Antibody Fv variants against a Sphingomonas plasmid stabilization protein

The target was a plasmid stabilization protein from Sphingomonas: MSRARWTRKAQQDLAAIDEYYADLSPACADRVGDAAIAAGGFLARNPFAGPQIEGMNARTWRVGQAPYLLVYRPDADGVSILRIVHGSTDWQGMPI

The starting Fv, with VH and VL each numbered sequentially, was: VH: QVQLVQSGAEVKKPGASVKVSCKAFGYTFTTHYIHWVRQAPGQGLEWVGWINAGNGDTKYAQKFQGRVTMTRDTSISTAYMELSRLRSDDTAVYYCARSWRVSPFSLGNVWGQGTMVTVSS VL: DIQMTQSPSSVSASVGDRVTIACRASQDIDGDLNWYQQRPGKAPQLLIFAADKLPSGVPSRFSGSGSGTDFTLTINSLQPEDFATYYCQQSYDSPVTFGGGTKLEIK

All structures and binding outcomes here were computed, and none was measured.

The first variant modified the binder through VL D30E, and its predicted affinity held steady, so the starting design remained the baseline. Neither Asp nor Glu at this CDR-L1 position kept a consistent contact with the target. Elsewhere, VH Arg101 lost its salt bridge to target Asp18 at no evident cost.

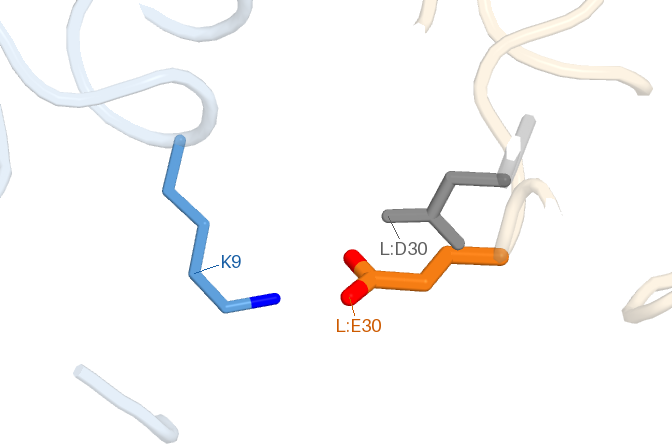
VL D30E is shown near target Lys9, with the old side chain gray, the new one orange and the target residue blue. These views use one predicted model apiece and draw its polar contacts as dashes; the text goes by what most predictions agree on, which may be fewer bonds.

Owing to VH T28E, the modelled complex weakened, and the edit was dropped. Thr28, in CDR-H1, had hydrogen-bonded to target Asp34, whereas the Glu variant could not be placed reliably. Exchanging a hydroxyl donor for a carboxylate probably both removed that bond and brought like charges together.

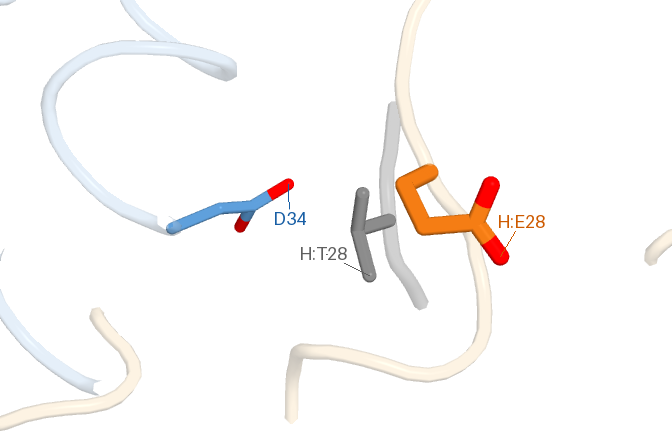
VH T28E is shown with target Asp34.

For VH T28Y, the verdict was worse predicted binding, and Thr stayed. The pose was again uncertain. Tyr also has a hydroxyl, but holds it at the far end of a ring, so the bond to target Asp34 may depend on a short side chain.

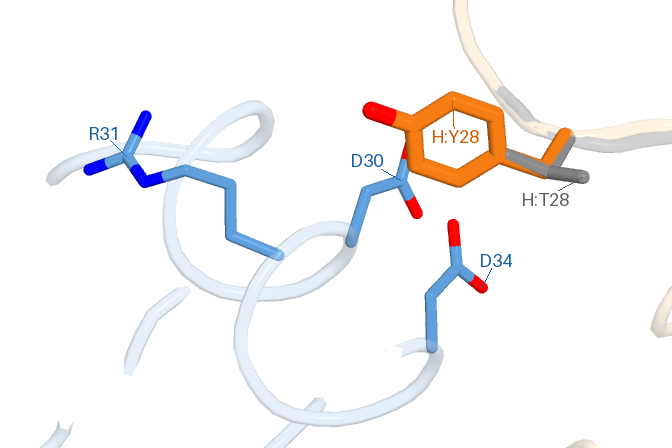
VH T28Y is overlaid on the baseline pose beside target Asp30, Arg31 and Asp34.

With the binder altered by VH R101G, computed affinity fell, and the baseline stood. Arg101, in CDR-H3, had formed salt bridges with target Asp18, Asp30 and Asp34 and rested against target Gly33 and Ile37. The Gly variant had no well-defined binding mode. Removing the side chain and loosening the loop could each have contributed.

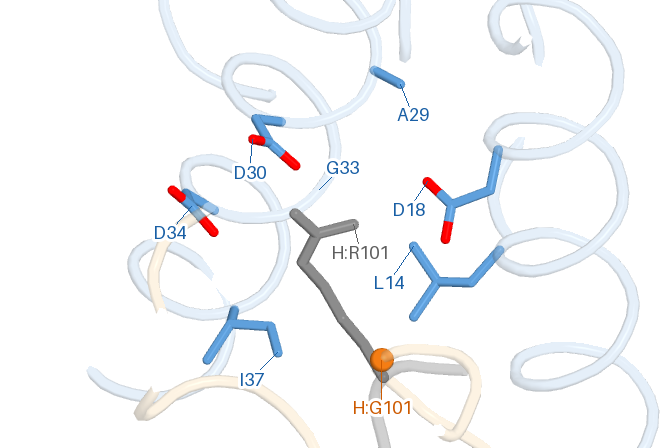
VH R101G is overlaid on the baseline pose among target Asp18, Asp30, Gly33, Asp34 and Ile37.

As a result of VH S103G, the complex was predicted to weaken, so Ser was retained. This CDR-H3 residue had hydrogen-bonded to target Gln11, and without it the binder's placement became uncertain. The missing hydroxyl or the added backbone freedom of Gly might account for that.

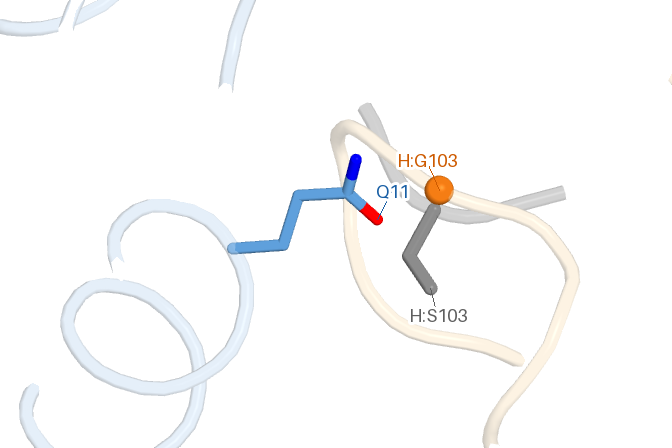
VH S103G is shown with target Gln11.

The verdict on VL F49D was that modelled binding worsened, and it was set aside. Phe49 is a framework residue, yet it had lain against target Ala16 and Glu19. No dependable pose emerged with Asp, which would cover less of that helix and put a negative charge near the target's Glu19.

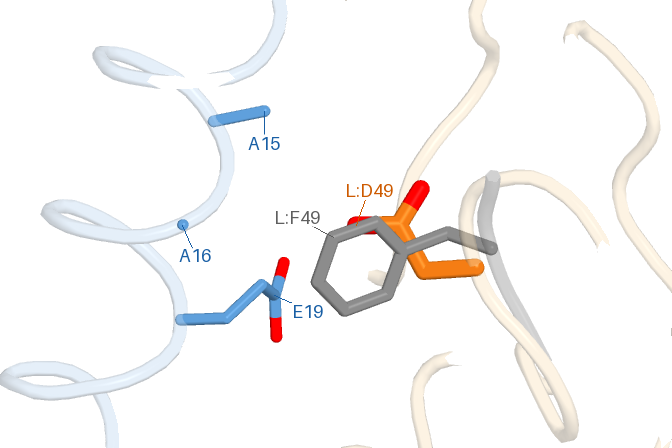
VL F49D is overlaid on the baseline pose beside target Ala15, Ala16 and Glu19.

When the binder was changed through VL F49H, its expected affinity fell, and Phe stayed. The new contacts could not be assigned with confidence. His keeps a flat ring but is smaller and more polar, which suggests that a ring alone was not enough against target Ala16 and Glu19.

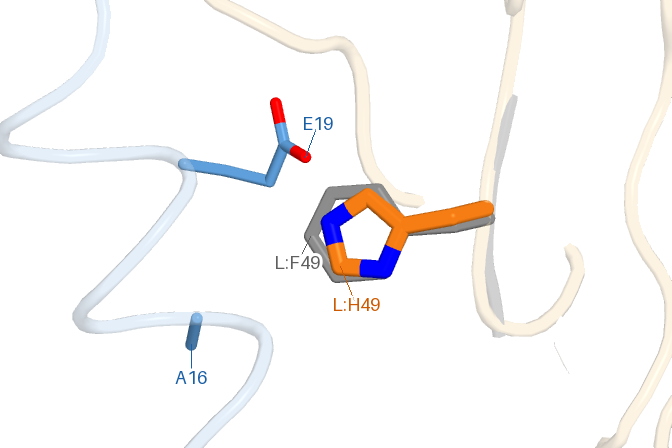
VL F49H is overlaid on the baseline pose beside target Ala16 and Glu19.

Owing to VH R101P, the predicted complex strengthened, and this variant became the baseline. The salt bridges of Arg gave way to a nonpolar contact between Pro and target Leu14. CDR-H1 also engaged more closely: VH Thr28 gained a hydrogen bond to target Asp30 and packing against target Asp34, while VH Thr31 met target Ile37. Gly had removed the same charge and fared worse, so the benefit probably came from Pro's compact ring or its restraint of the loop.

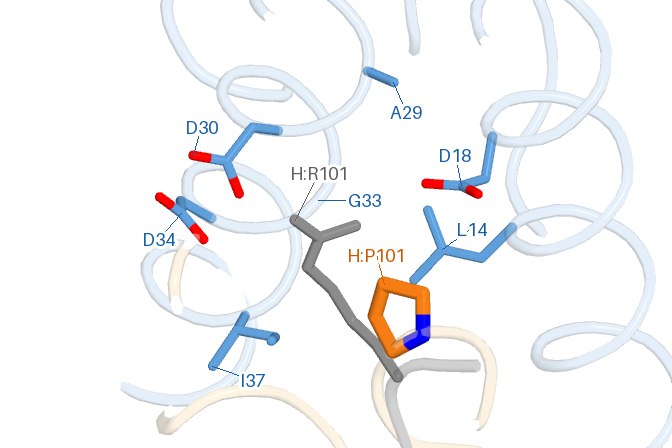
VH R101P is shown among target Leu14, Asp18, Asp30, Asp34 and Ile37.

For VH T31N, the verdict was greatly improved predicted binding, and the edit joined VH Pro101 in the baseline. Asn kept the contact that Thr had made from CDR-H1 to target Ile37 and added a hydrogen bond to target Asp34. Its amide reaches farther than the Thr hydroxyl, and may have satisfied a carboxylate that VH Arg101 had once partnered.

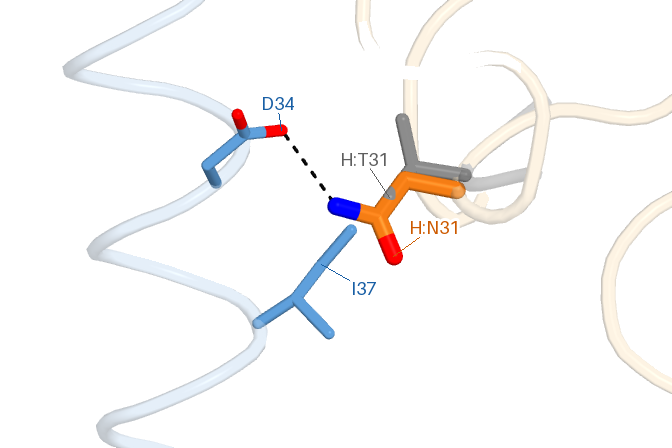
VH T31N is shown with target Asp34 and Ile37.

Once VH H32W was introduced, the binder's computed affinity fell sharply, and the edit was rejected. His32, in CDR-H1, had only grazed target Asp30, and the Trp variant gave no trustworthy pose. So light a contact hardly explains the loss, though the bulky indole may have crowded the neighbouring loops.

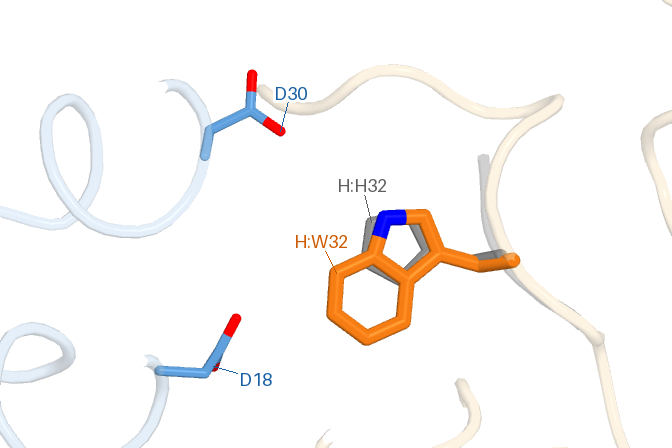
VH H32W is overlaid on the baseline pose beside target Asp18 and Asp30.

With VL S56Y, the modelled complex stayed about as strong as before, and the baseline kept Ser. Ser56, in CDR-L2, had rested against target Asp23, while Tyr lay against target Leu24 instead. One peripheral contact seems to have been traded for another of similar worth.

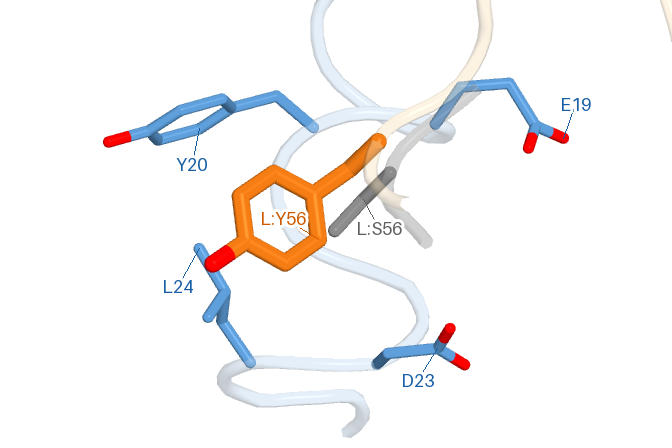
VL S56Y is shown with target Glu19, Tyr20, Asp23 and Leu24.

The verdict on VH Y27T was much worse predicted binding, so Tyr was retained. Tyr27, in CDR-H1, had only brushed target Asp30. Thr formed a hydrogen bond to that residue, but the neighbouring VH Thr28 lost its own. An aromatic residue here often supports the shape of CDR-H1, and losing that support may have mattered more than the exchange of bonds.

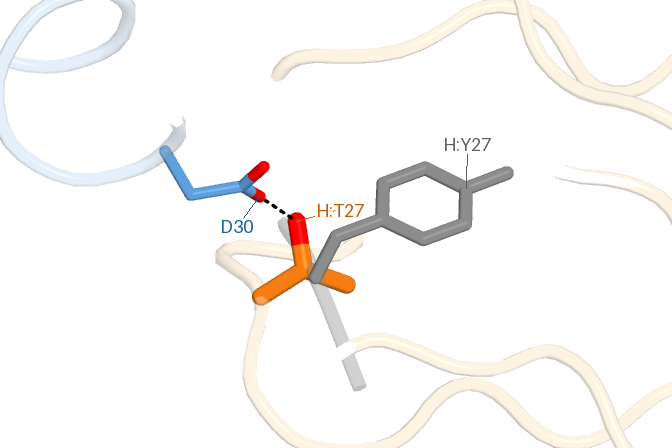
VH Y27T is shown with target Asp30.

The binder was next modified through VL F49L, and its expected affinity dropped steeply, leaving the baseline unchanged. Phe49 by then covered target Ala15, Ala16 and Glu19, whereas the Leu variant could not be positioned with confidence. Taken with Asp and His, this suggests that the patch favors a side chain that is both broadly flat and hydrophobic.

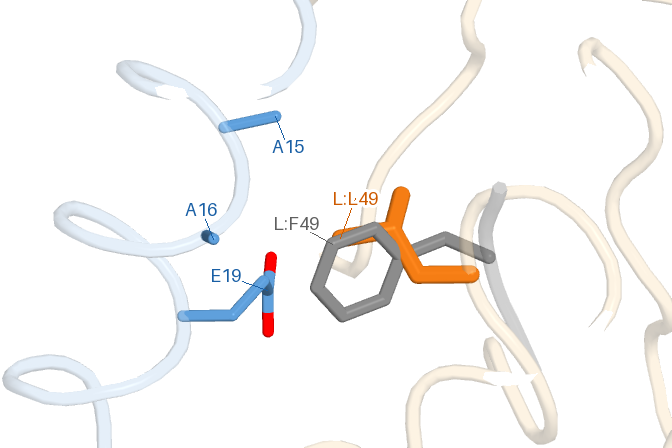
VL F49L is overlaid on the baseline pose beside target Ala15, Ala16 and Glu19.

After VH F105W, the complex kept roughly its predicted strength, and the edit was not carried forward. Neither Phe nor Trp at this CDR-H3 position touched the target consistently, which may be why the larger ring made little difference.

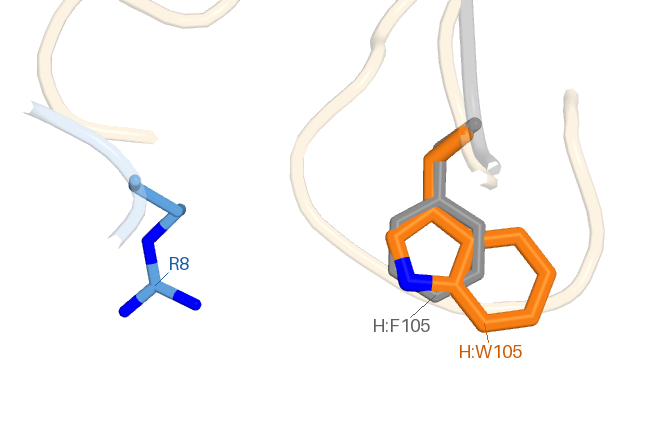
VH F105W is shown with target Arg8.

For VL D32E, the verdict on computed binding was steady, and Asp stayed. Asp32, in CDR-L1, had a salt bridge to target Arg8 and a hydrogen bond to target Gln12. Glu kept the hydrogen bond but simply lay against the arginine. VL Tyr92 gained a backbone hydrogen bond to target Arg8, perhaps offsetting the lost bridge.

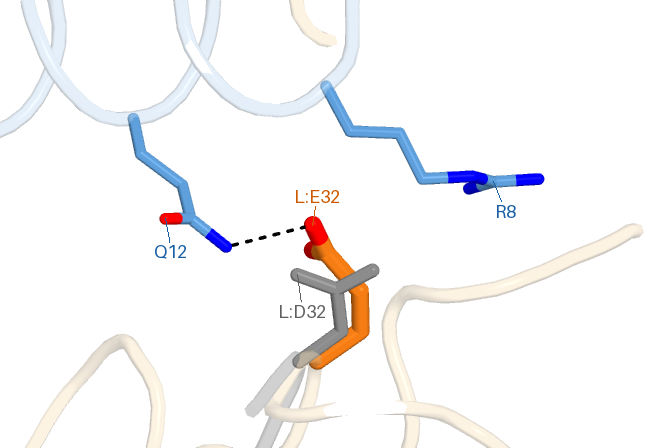
VL D32E is shown with target Arg8 and Gln12.

With the binder modified through VL G31D, its predicted affinity rose, and the variant became the baseline. Gly31, in CDR-L1, had made only glancing contact with target Gln12. Asp hydrogen-bonded to it and formed a salt bridge with target Lys9. A carboxylate probably suited this spot because the target helix is basic at this end, in contrast to its acidic stretch farther along.

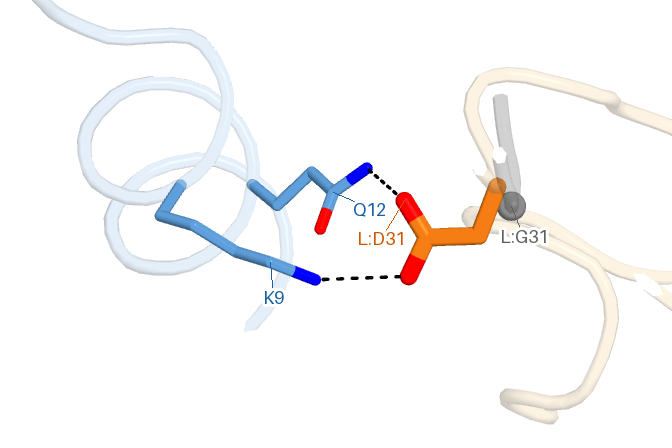
VL G31D is shown with target Lys9 and Gln12.

The best design overall carried VH T31N + VH R101P + VL G31D. It was predicted to bind far better than the starting Fv, with a confidently modelled interface, and its sequence was: VH: QVQLVQSGAEVKKPGASVKVSCKAFGYTFTNHYIHWVRQAPGQGLEWVGWINAGNGDTKYAQKFQGRVTMTRDTSISTAYMELSRLRSDDTAVYYCARSWPVSPFSLGNVWGQGTMVTVSS VL: DIQMTQSPSSVSASVGDRVTIACRASQDIDDDLNWYQQRPGKAPQLLIFAADKLPSGVPSRFSGSGSGTDFTLTINSLQPEDFATYYCQQSYDSPVTFGGGTKLEIK

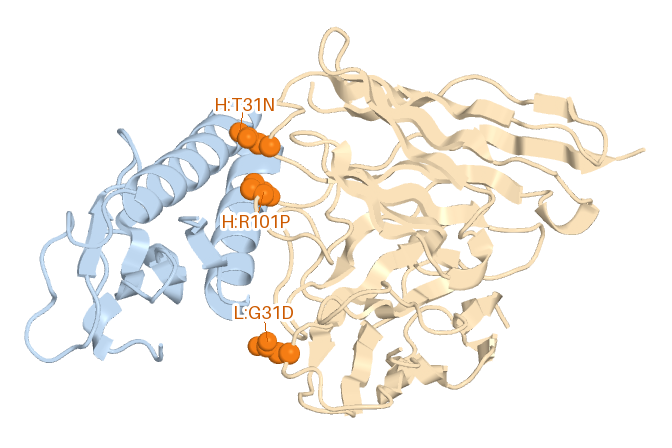
The whole final complex is shown with the target pale blue, the binder pale orange and the side chains that differ from the start as orange spheres.

Taken together, the predictions favored short, neutral hydrogen-bond donors facing target Asp30 and Asp34, supplied by VH Thr28 and Asn31. Beside them, compact nonpolar residues suited CDR-H3: VH Pro101 met target Leu14 and Gly33, and VH Val102 met target Trp6, Gln11, Leu14 and Ile37. Acidic side chains suited CDR-L1, where VL Asp31 and Asp32 paired with target Lys9 and Arg8, respectively, and both bonded to target Gln12.

The target surface around Ala15, Ala16 and Glu19 was covered by large aromatic rings, VL Phe49 and VH Trp100. Nearby, VH Arg98 formed a salt bridge with target Asp18, and VH Asn109 hydrogen-bonded to target Glu19. VH positions 98, 100, 102 and 109 were never varied, so their roles rest on modelled contacts alone.

The predictions argued against Glu or Tyr at VH 28, Gly at VH 101 or 103, and smaller or more polar replacements for VL Phe49. They also favored keeping VH Tyr27 and His32 despite their slight contact with the target, and offered no clear reward for larger side chains at VL 30, VL 32, VL 56 or VH 105.